The target is an HPt domain-containing protein from Heliomicrobium.

Target sequence: MSFVLSEAAASLMLTPEEFREALAIFFEEAENTLAGIDEALPNGDGKALKALLHDLKGSAFNFRVDDVGEMARSLEACALSGDLEQICRELPNLRGELARIKALVDL

Starting minibinder: MESEEAYEELINRIQDLQREILAFARRSSNRRSAKRIIRFFKRILRRRIRLAEEAGDEGSPELIRFFKIAERLLDRELARIERRRRR

Co-folded model of the target and the binder:
């Protein structure tokens, strides 16, 4: 489903402008989480990967960035099964979706 | 006439917002994120209180009261999160 700013904002009883402020918080935290994932991947730290992807999943759904939430859910499953190569292959798609939403809301 | 029904609906929406904010923060496993979210929503409530107070006679004292109550509940949740921090 496509992200629609006004609909996402309304679901949290926020104006679009207020929700853009909320999304700035989400994007800062998502970047921090992604930095942690970048560190955990070469170390093979599946436990850290699972925790970080679980957190990103929950945060993305909370901020109504559902496509990122679904991607994080899929990668969390990869961490649980030990498929770290799949995480490496798909992480750019997750980053791309974050960048797309960020550009769409002028952040 | 319809202003009483609109007012009750607004109160219900504020209570729903408060409930959503607290659930949102309590579901977060990241205490830093939870505190940032609560502080963000407190800022929104303060802004709405200011706008309502600036409305003068058109402002709703009951609405301002409900916003202030919601802010106090968020302050309590923030304090709870801070007490659970180690050191």
């Amino acid at each position: 489903m496509s992200f629609v700013l006004s609909e996402a904002a309304a679901s949290l009883m926020l104006t679009p402008e207020e929700f853009r402020e909320a999304l700035a918080i989400f994007f800062e935290e998502a970047e921090n989480t992604l930095a942690g994932i970048d560190e955990a991947l070469p170390n093979g730290d599946g436990k850290a990967l699972k925790a970080l992807l679980h957190d990103l999943k929950g945060s993305a759904f909370n901020f109504r960035v559902d496509d990122v939430g679904e991607m994080a859910r899929s990668l969390e499953a990869c961490a649980l099964s030990g498929d770290l190569e799949q995480i490496c292959r798909e992480l750019p798609n997750l980053r791309g979706e974050l960048a797309r939403i960020k550009a769409l809301v002028d952040l | 006439m319809e202003s009483e029904e609109a007012y009750e609906e607004l109160i219900n929406r504020i209570q729903d917002l408060q409930r959503e904010i607290l659930a949102f923060a309590r579901r977060s496993s990241n205490r830093r994120s939870a505190k940032r979210i609560i502080r963000f929503f407190k800022r929104i409530l303060r802004r709405r209180i200011r706008l309502a107070e600036e409305a003068g006679d058109e402002g709703s004292p009951e609405l301002i009261r409900f916003f202030k109550i919601a802010e106090r509940l968020l302050d309590r949740e923030l304090a709870r999160i801070e007490r659970r921090r180690r050191r």

All structures and binding effects described here are computed predictions, not measurements.

Would you expect L17A to help this binder engage the target?

Result: Yes, it is predicted to help. In binder helix 1, alanine keeps leucine's contact with target L12 and adds M13. Binder I14, E20 and R27 gain contacts with target M13, N62 and G58, respectively, so the smaller side chain may let the helix settle closer. This variant becomes the parent.

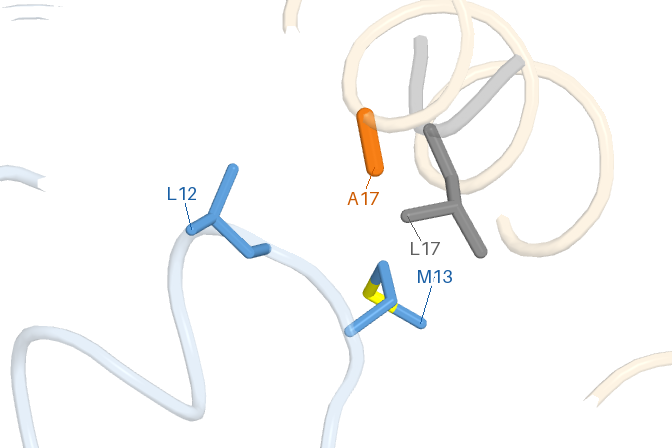
L17A beside target L12 and M13, with the old side chain gray, the new one orange and target residues blue. In every panel, a dashed line is a polar contact in that particular model; the text counts only contacts that most of the models share.

Is the I69A variant a weaker or stronger partner for the target?

Result: Stronger, by prediction. Neither side chain at this helix 3 position makes steady target contact. Binder R32 gains a salt bridge to target E28, but the contacts do not explain how. I69A is carried forward.

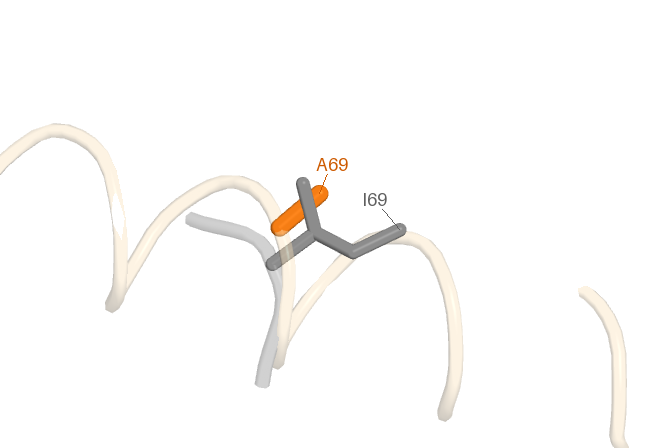
I69A, with no target residue close enough to draw.

True or false: F24I + F40L binds less tightly than the parent.

Result: True, predicted binding is weaker. In helix 1, I24 retains target N62 and F63 but loses I25, E29 and S59. In helix 2, L40 retains target E21 and A22 but loses L14 and E18. Both cover less surface than the rings did, so either could be responsible. The parent stays.

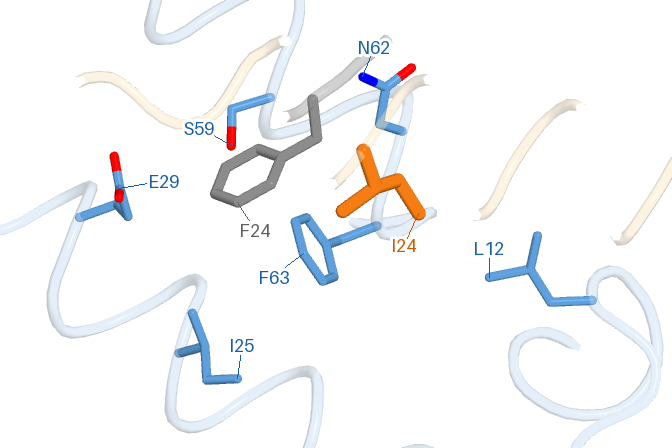
F24I near target I25, E29, S59, N62 and F63.

Classify the effect of A17D + R36E on binding as increased, decreased or unchanged.

Result: Greatly decreased in the prediction, which yields no reliable bound arrangement. Aspartate would put charge against hydrophobic target L12, while glutamate in helix 2 would face target E28, formerly a salt-bridge partner. Either could hurt, and neither is kept.

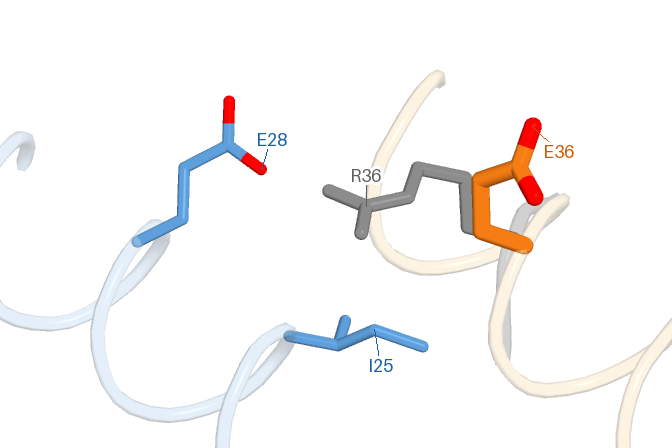
R36E overlaid on the parent's pose, beside target I25 and E28.

Should A17Q + R48W help the binder engage the target?

Result: No, it is expected to hinder engagement. Binder Q17 trades packing against target L12 for a hydrogen bond to its backbone. In helix 2, W48 only grazes target M13, losing arginine's bond to that backbone and its salt bridge to target E18. These losses may outweigh the new bond, and the pair is dropped.

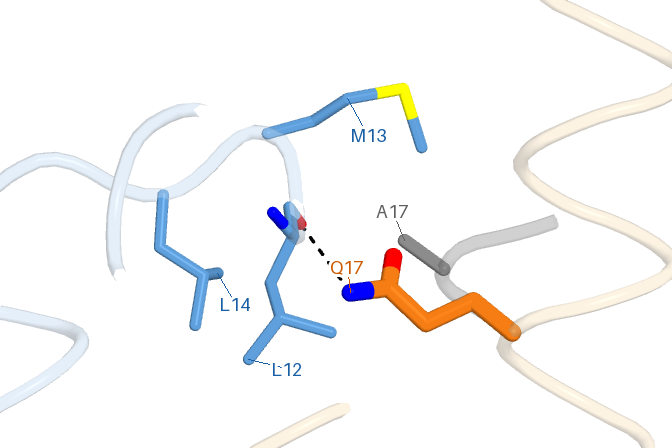
A17Q beside target L12, M13 and L14.

Does F24L make a weaker or stronger partner?

Result: Far weaker, the prediction suggests, and the variant cannot be placed with confidence. Binder F24 spans target I25, E29, S59, N62 and F63. Leucine is also hydrophobic but probably cannot substitute for that broad, flat ring. F24 stays.

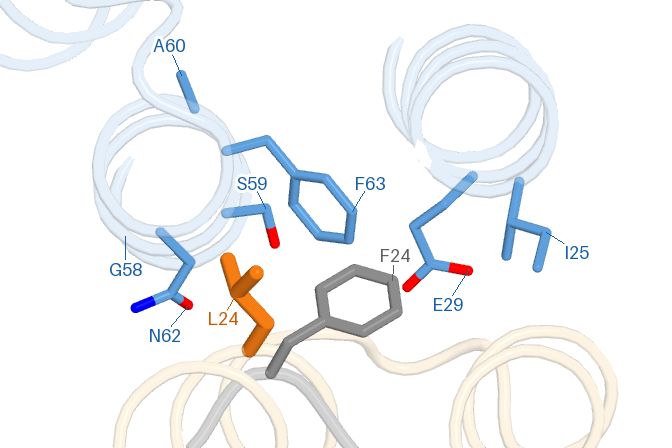
F24L overlaid on the parent's pose, near target I25, E29, S59, N62 and F63.

True or false: E20M binds less tightly than the parent.

Result: True, modelled binding is looser. In helix 1, methionine lies against target L12, N62 and F63, but gives up glutamate's hydrogen bond to N62 and salt bridge to R64. Nonpolar contact apparently does not compensate, so E20 is retained.

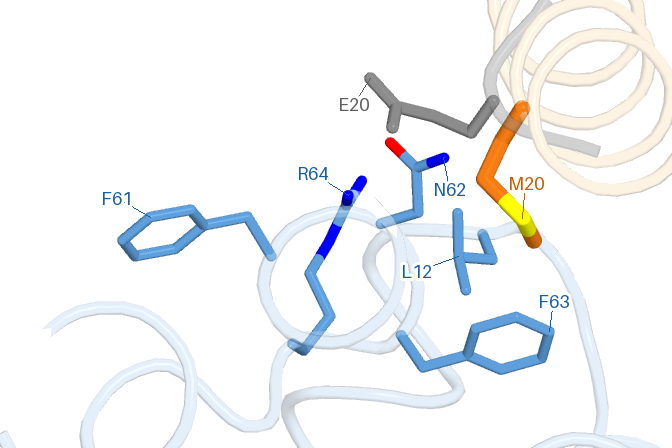
E20M among target L12, N62, F63 and R64.

Is binding increased, decreased or unchanged by R27K?

Result: Sharply decreased, as computed. Arginine in helix 1 rests against target D55 and G58 and hydrogen-bonds to N62. Lysine holds no lasting contact, and binder E20 also loses contacts. Charge alone seems insufficient without arginine's reach and flat, hydrogen-bonding tip. R27 stays.

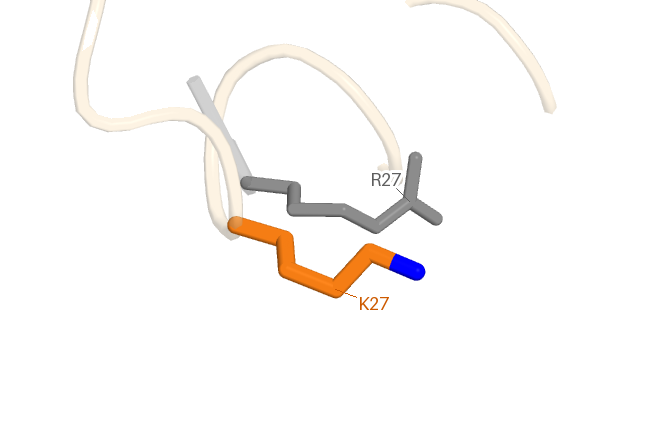
R27K, with no target residue close enough to draw.

Would you expect S33F to improve engagement?

Result: No, predicted engagement is about the same. In helix 2, serine's hydrogen bond to target E29 gives way to packing against target I25, F26, E29 and S59. New hydrogen bonds form nearby, but binder E20 loses contacts with target L12, N62 and R64. Gains and losses may cancel, and the parent stands.

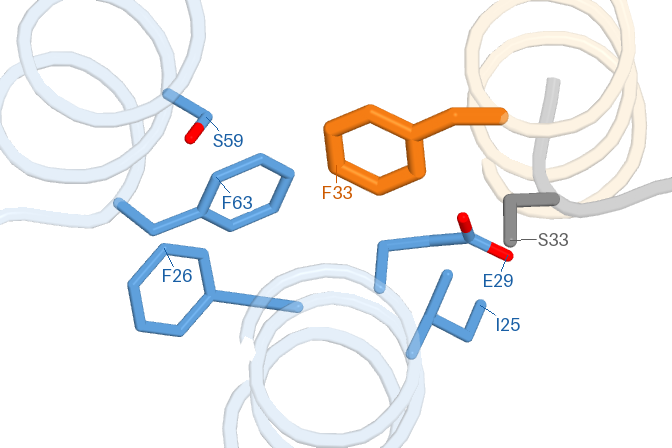
S33F beside target I25, F26, E29 and S59.

Is the R43Y variant a weaker or stronger partner?

Result: Much weaker by prediction, with no dependable pose. Arginine in helix 2 forms a salt bridge with target E21, which neutral tyrosine cannot reproduce. That pairing appears important, and R43 remains.

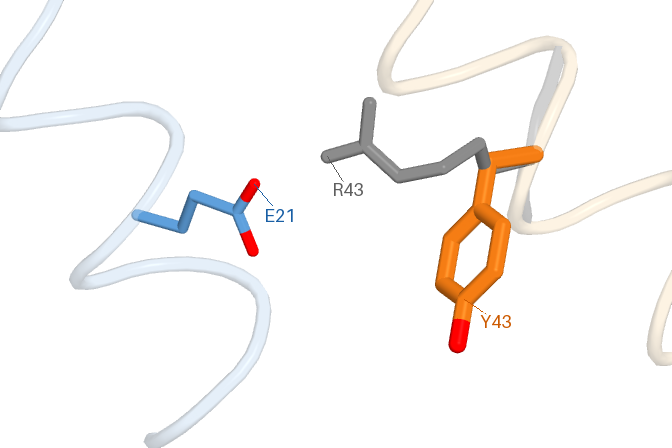
R43Y overlaid on the parent's pose, beside target E21.

True or false: R36L loosens binding relative to the parent.

Result: True, and the predicted loss is large. Leucine still touches target I25 and adds E29, but the salt bridge to target E28 disappears. This acidic patch seems to favor a positive partner, so R36 is kept.

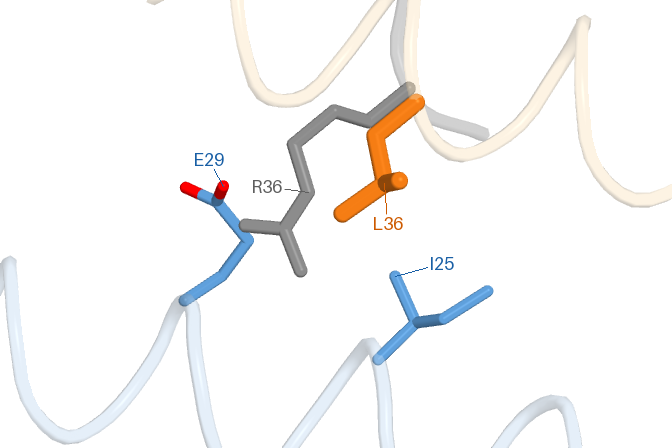
R36L beside target I25 and E29.

Classify binding after S33T as increased, decreased or unchanged.

Result: Greatly decreased in the model. Threonine touches target E29 without serine's hydrogen bond, and binder E20 loses contacts. S33F tolerates those same losses, so threonine may lack its compensating packing, or its branched shape may fit this helix poorly. S33 stays.

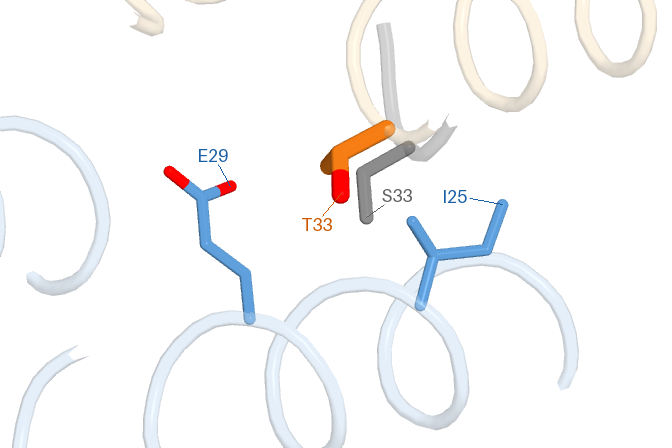
S33T beside target I25 and E29.

Would R13E help the binder engage the target?

Result: No, it is predicted to hinder engagement. This helix 1 position still contacts target M13 but loses its hydrogen bond to the backbone of target A10. A likely reason is that glutamate cannot donate to a backbone carbonyl as arginine can. The replacement is dropped.

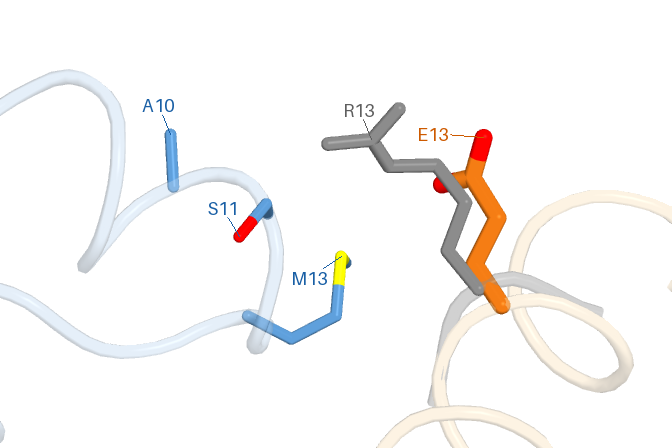
R13E near target A10, S11 and M13.

Is I21F + F40L a weaker or stronger partner?

Result: Stronger, according to the prediction. Binder I21 has no steady target contact, whereas F21 reaches from helix 1 to target L14, A22 and F63. Binder L40 again gives up target L14 and E18. The new ring may fill hydrophobic space that the old one vacates, although neither replacement is tested alone. Both enter the parent.

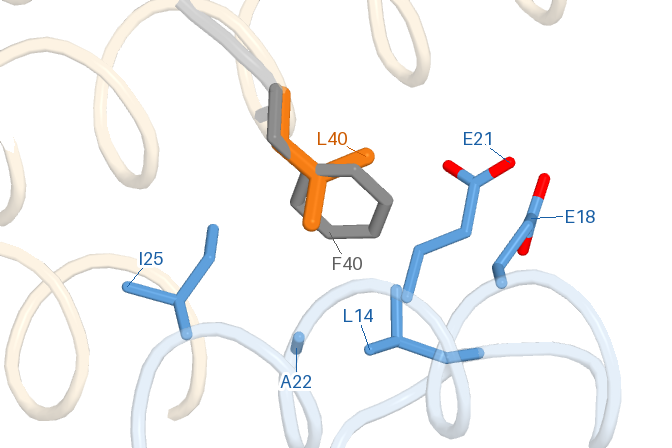
F40L among target L14, E18, E21 and A22.

True or false: S33I + I37L binds less tightly than this parent.

Result: True, computed binding weakens. Binder S33 now only brushes target I25 and E29, and isoleucine puts a nonpolar group against acidic E28 and E29. Further along helix 2, L37 keeps target I25 and F63 but loses A22. Binder R13 and E20 also lose hydrogen bonds. Either replacement could contribute, and neither is adopted.

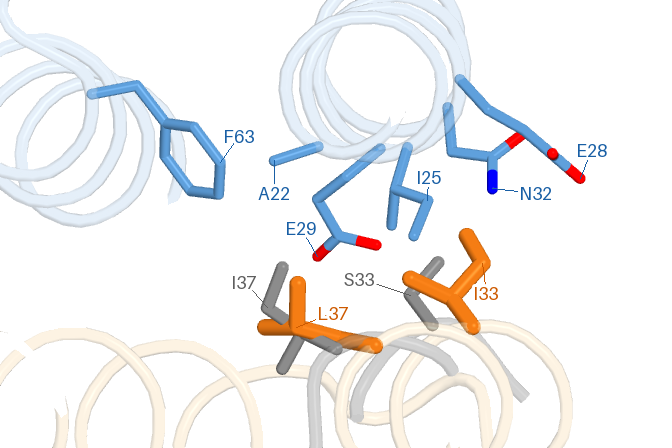
S33I + I37L near target A22, I25, E28, E29 and F63.

Does I37L + I44R leave binding increased, decreased or unchanged?

Result: Steeply decreased, by prediction. Here L37 keeps isoleucine's partners, target A22, I25 and F63. In helix 2, position 44 shifts from target L14 and E18 to M13 and L14, and binder E20 loses contacts. Charge against hydrophobic residues may be costly, but the two effects cannot be separated. The parent stays.

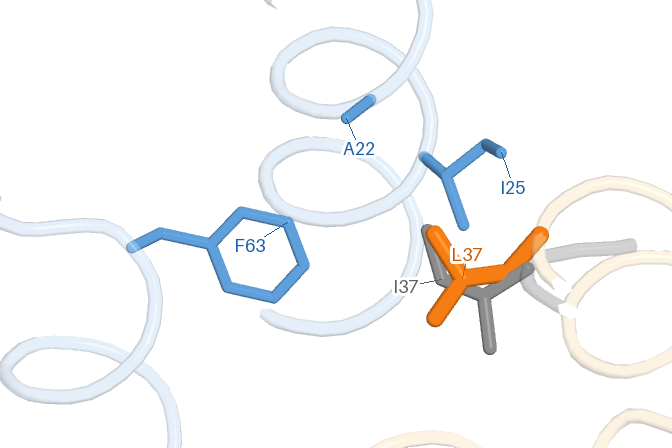
I37L beside target A22, I25 and F63.

Would you expect R27Y + I37V to aid engagement?

Result: No, modelled engagement worsens. Tyrosine merely skims target D55, losing arginine's hydrogen bonds to target S59 and N62, while the shorter valine no longer reaches target A22. Both losses plausibly matter, and the pair is set aside.

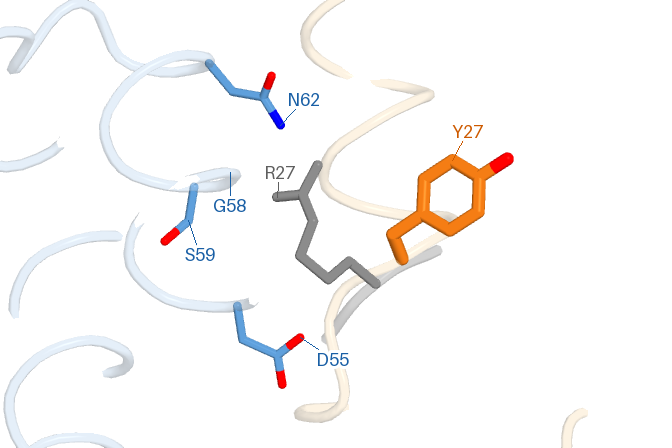
R27Y near target D55, G58, S59 and N62.

Is R48K + R85P a weaker or stronger partner?

Result: Stronger, as predicted. Lysine keeps the hydrogen bond to the backbone of target M13 but loses the salt bridge to E18. Binder position 85, in a loop, has no steady target contact before or after. Binder F24 gains target F26, yet the contacts do not clearly explain the improvement. Both replacements are kept.

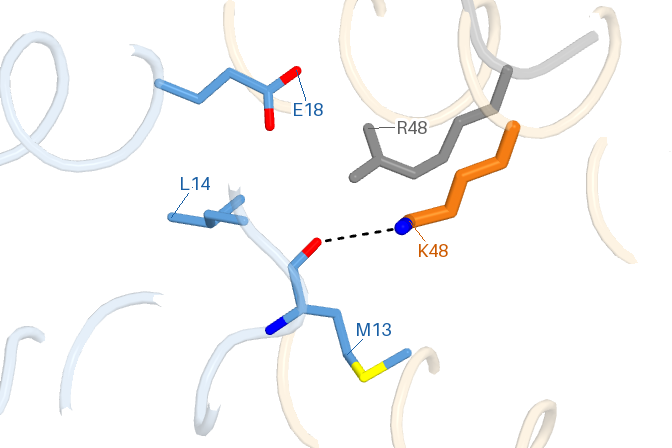
R48K beside target M13, L14 and E18.

The best design carries L17A + I21F + F40L + R48K + I69A + R85P. It has a confidently modelled interface and is predicted to bind far better than the starting design.

Final sequence: MESEEAYEELINRIQDAQREFLAFARRSSNRRSAKRIIRLFKRILRRKIRLAEEAGDEGSPELIRFFKAAERLLDRELARIERRPRR

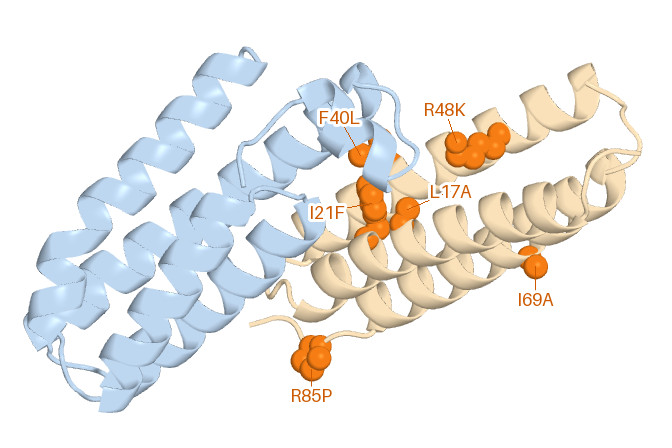
The final complex, with the target pale blue, the binder pale orange and the changed side chains as orange spheres.

For this target, the predictions favor a hydrophobic center on binder helices 1 and 2. It has a small alanine at 17 against target L12, an aromatic ring at 24, and F21 paired with L40 over target L14, A22 and F63. Binder I37 and I44 complete that surface.

Around it, they favor binder R36 and R43 opposite target E28 and E21, binder E20 opposite target R64, and binder R27 bonding to target S59 and N62. Hydrogen-bond donors at 13 and 48 suit the target backbone, and serine or phenylalanine suits 33. They argue against threonine at 33, removing the ring at 24, neutralizing 20, 36 or 43, and assuming that lysine can stand in for arginine at 27.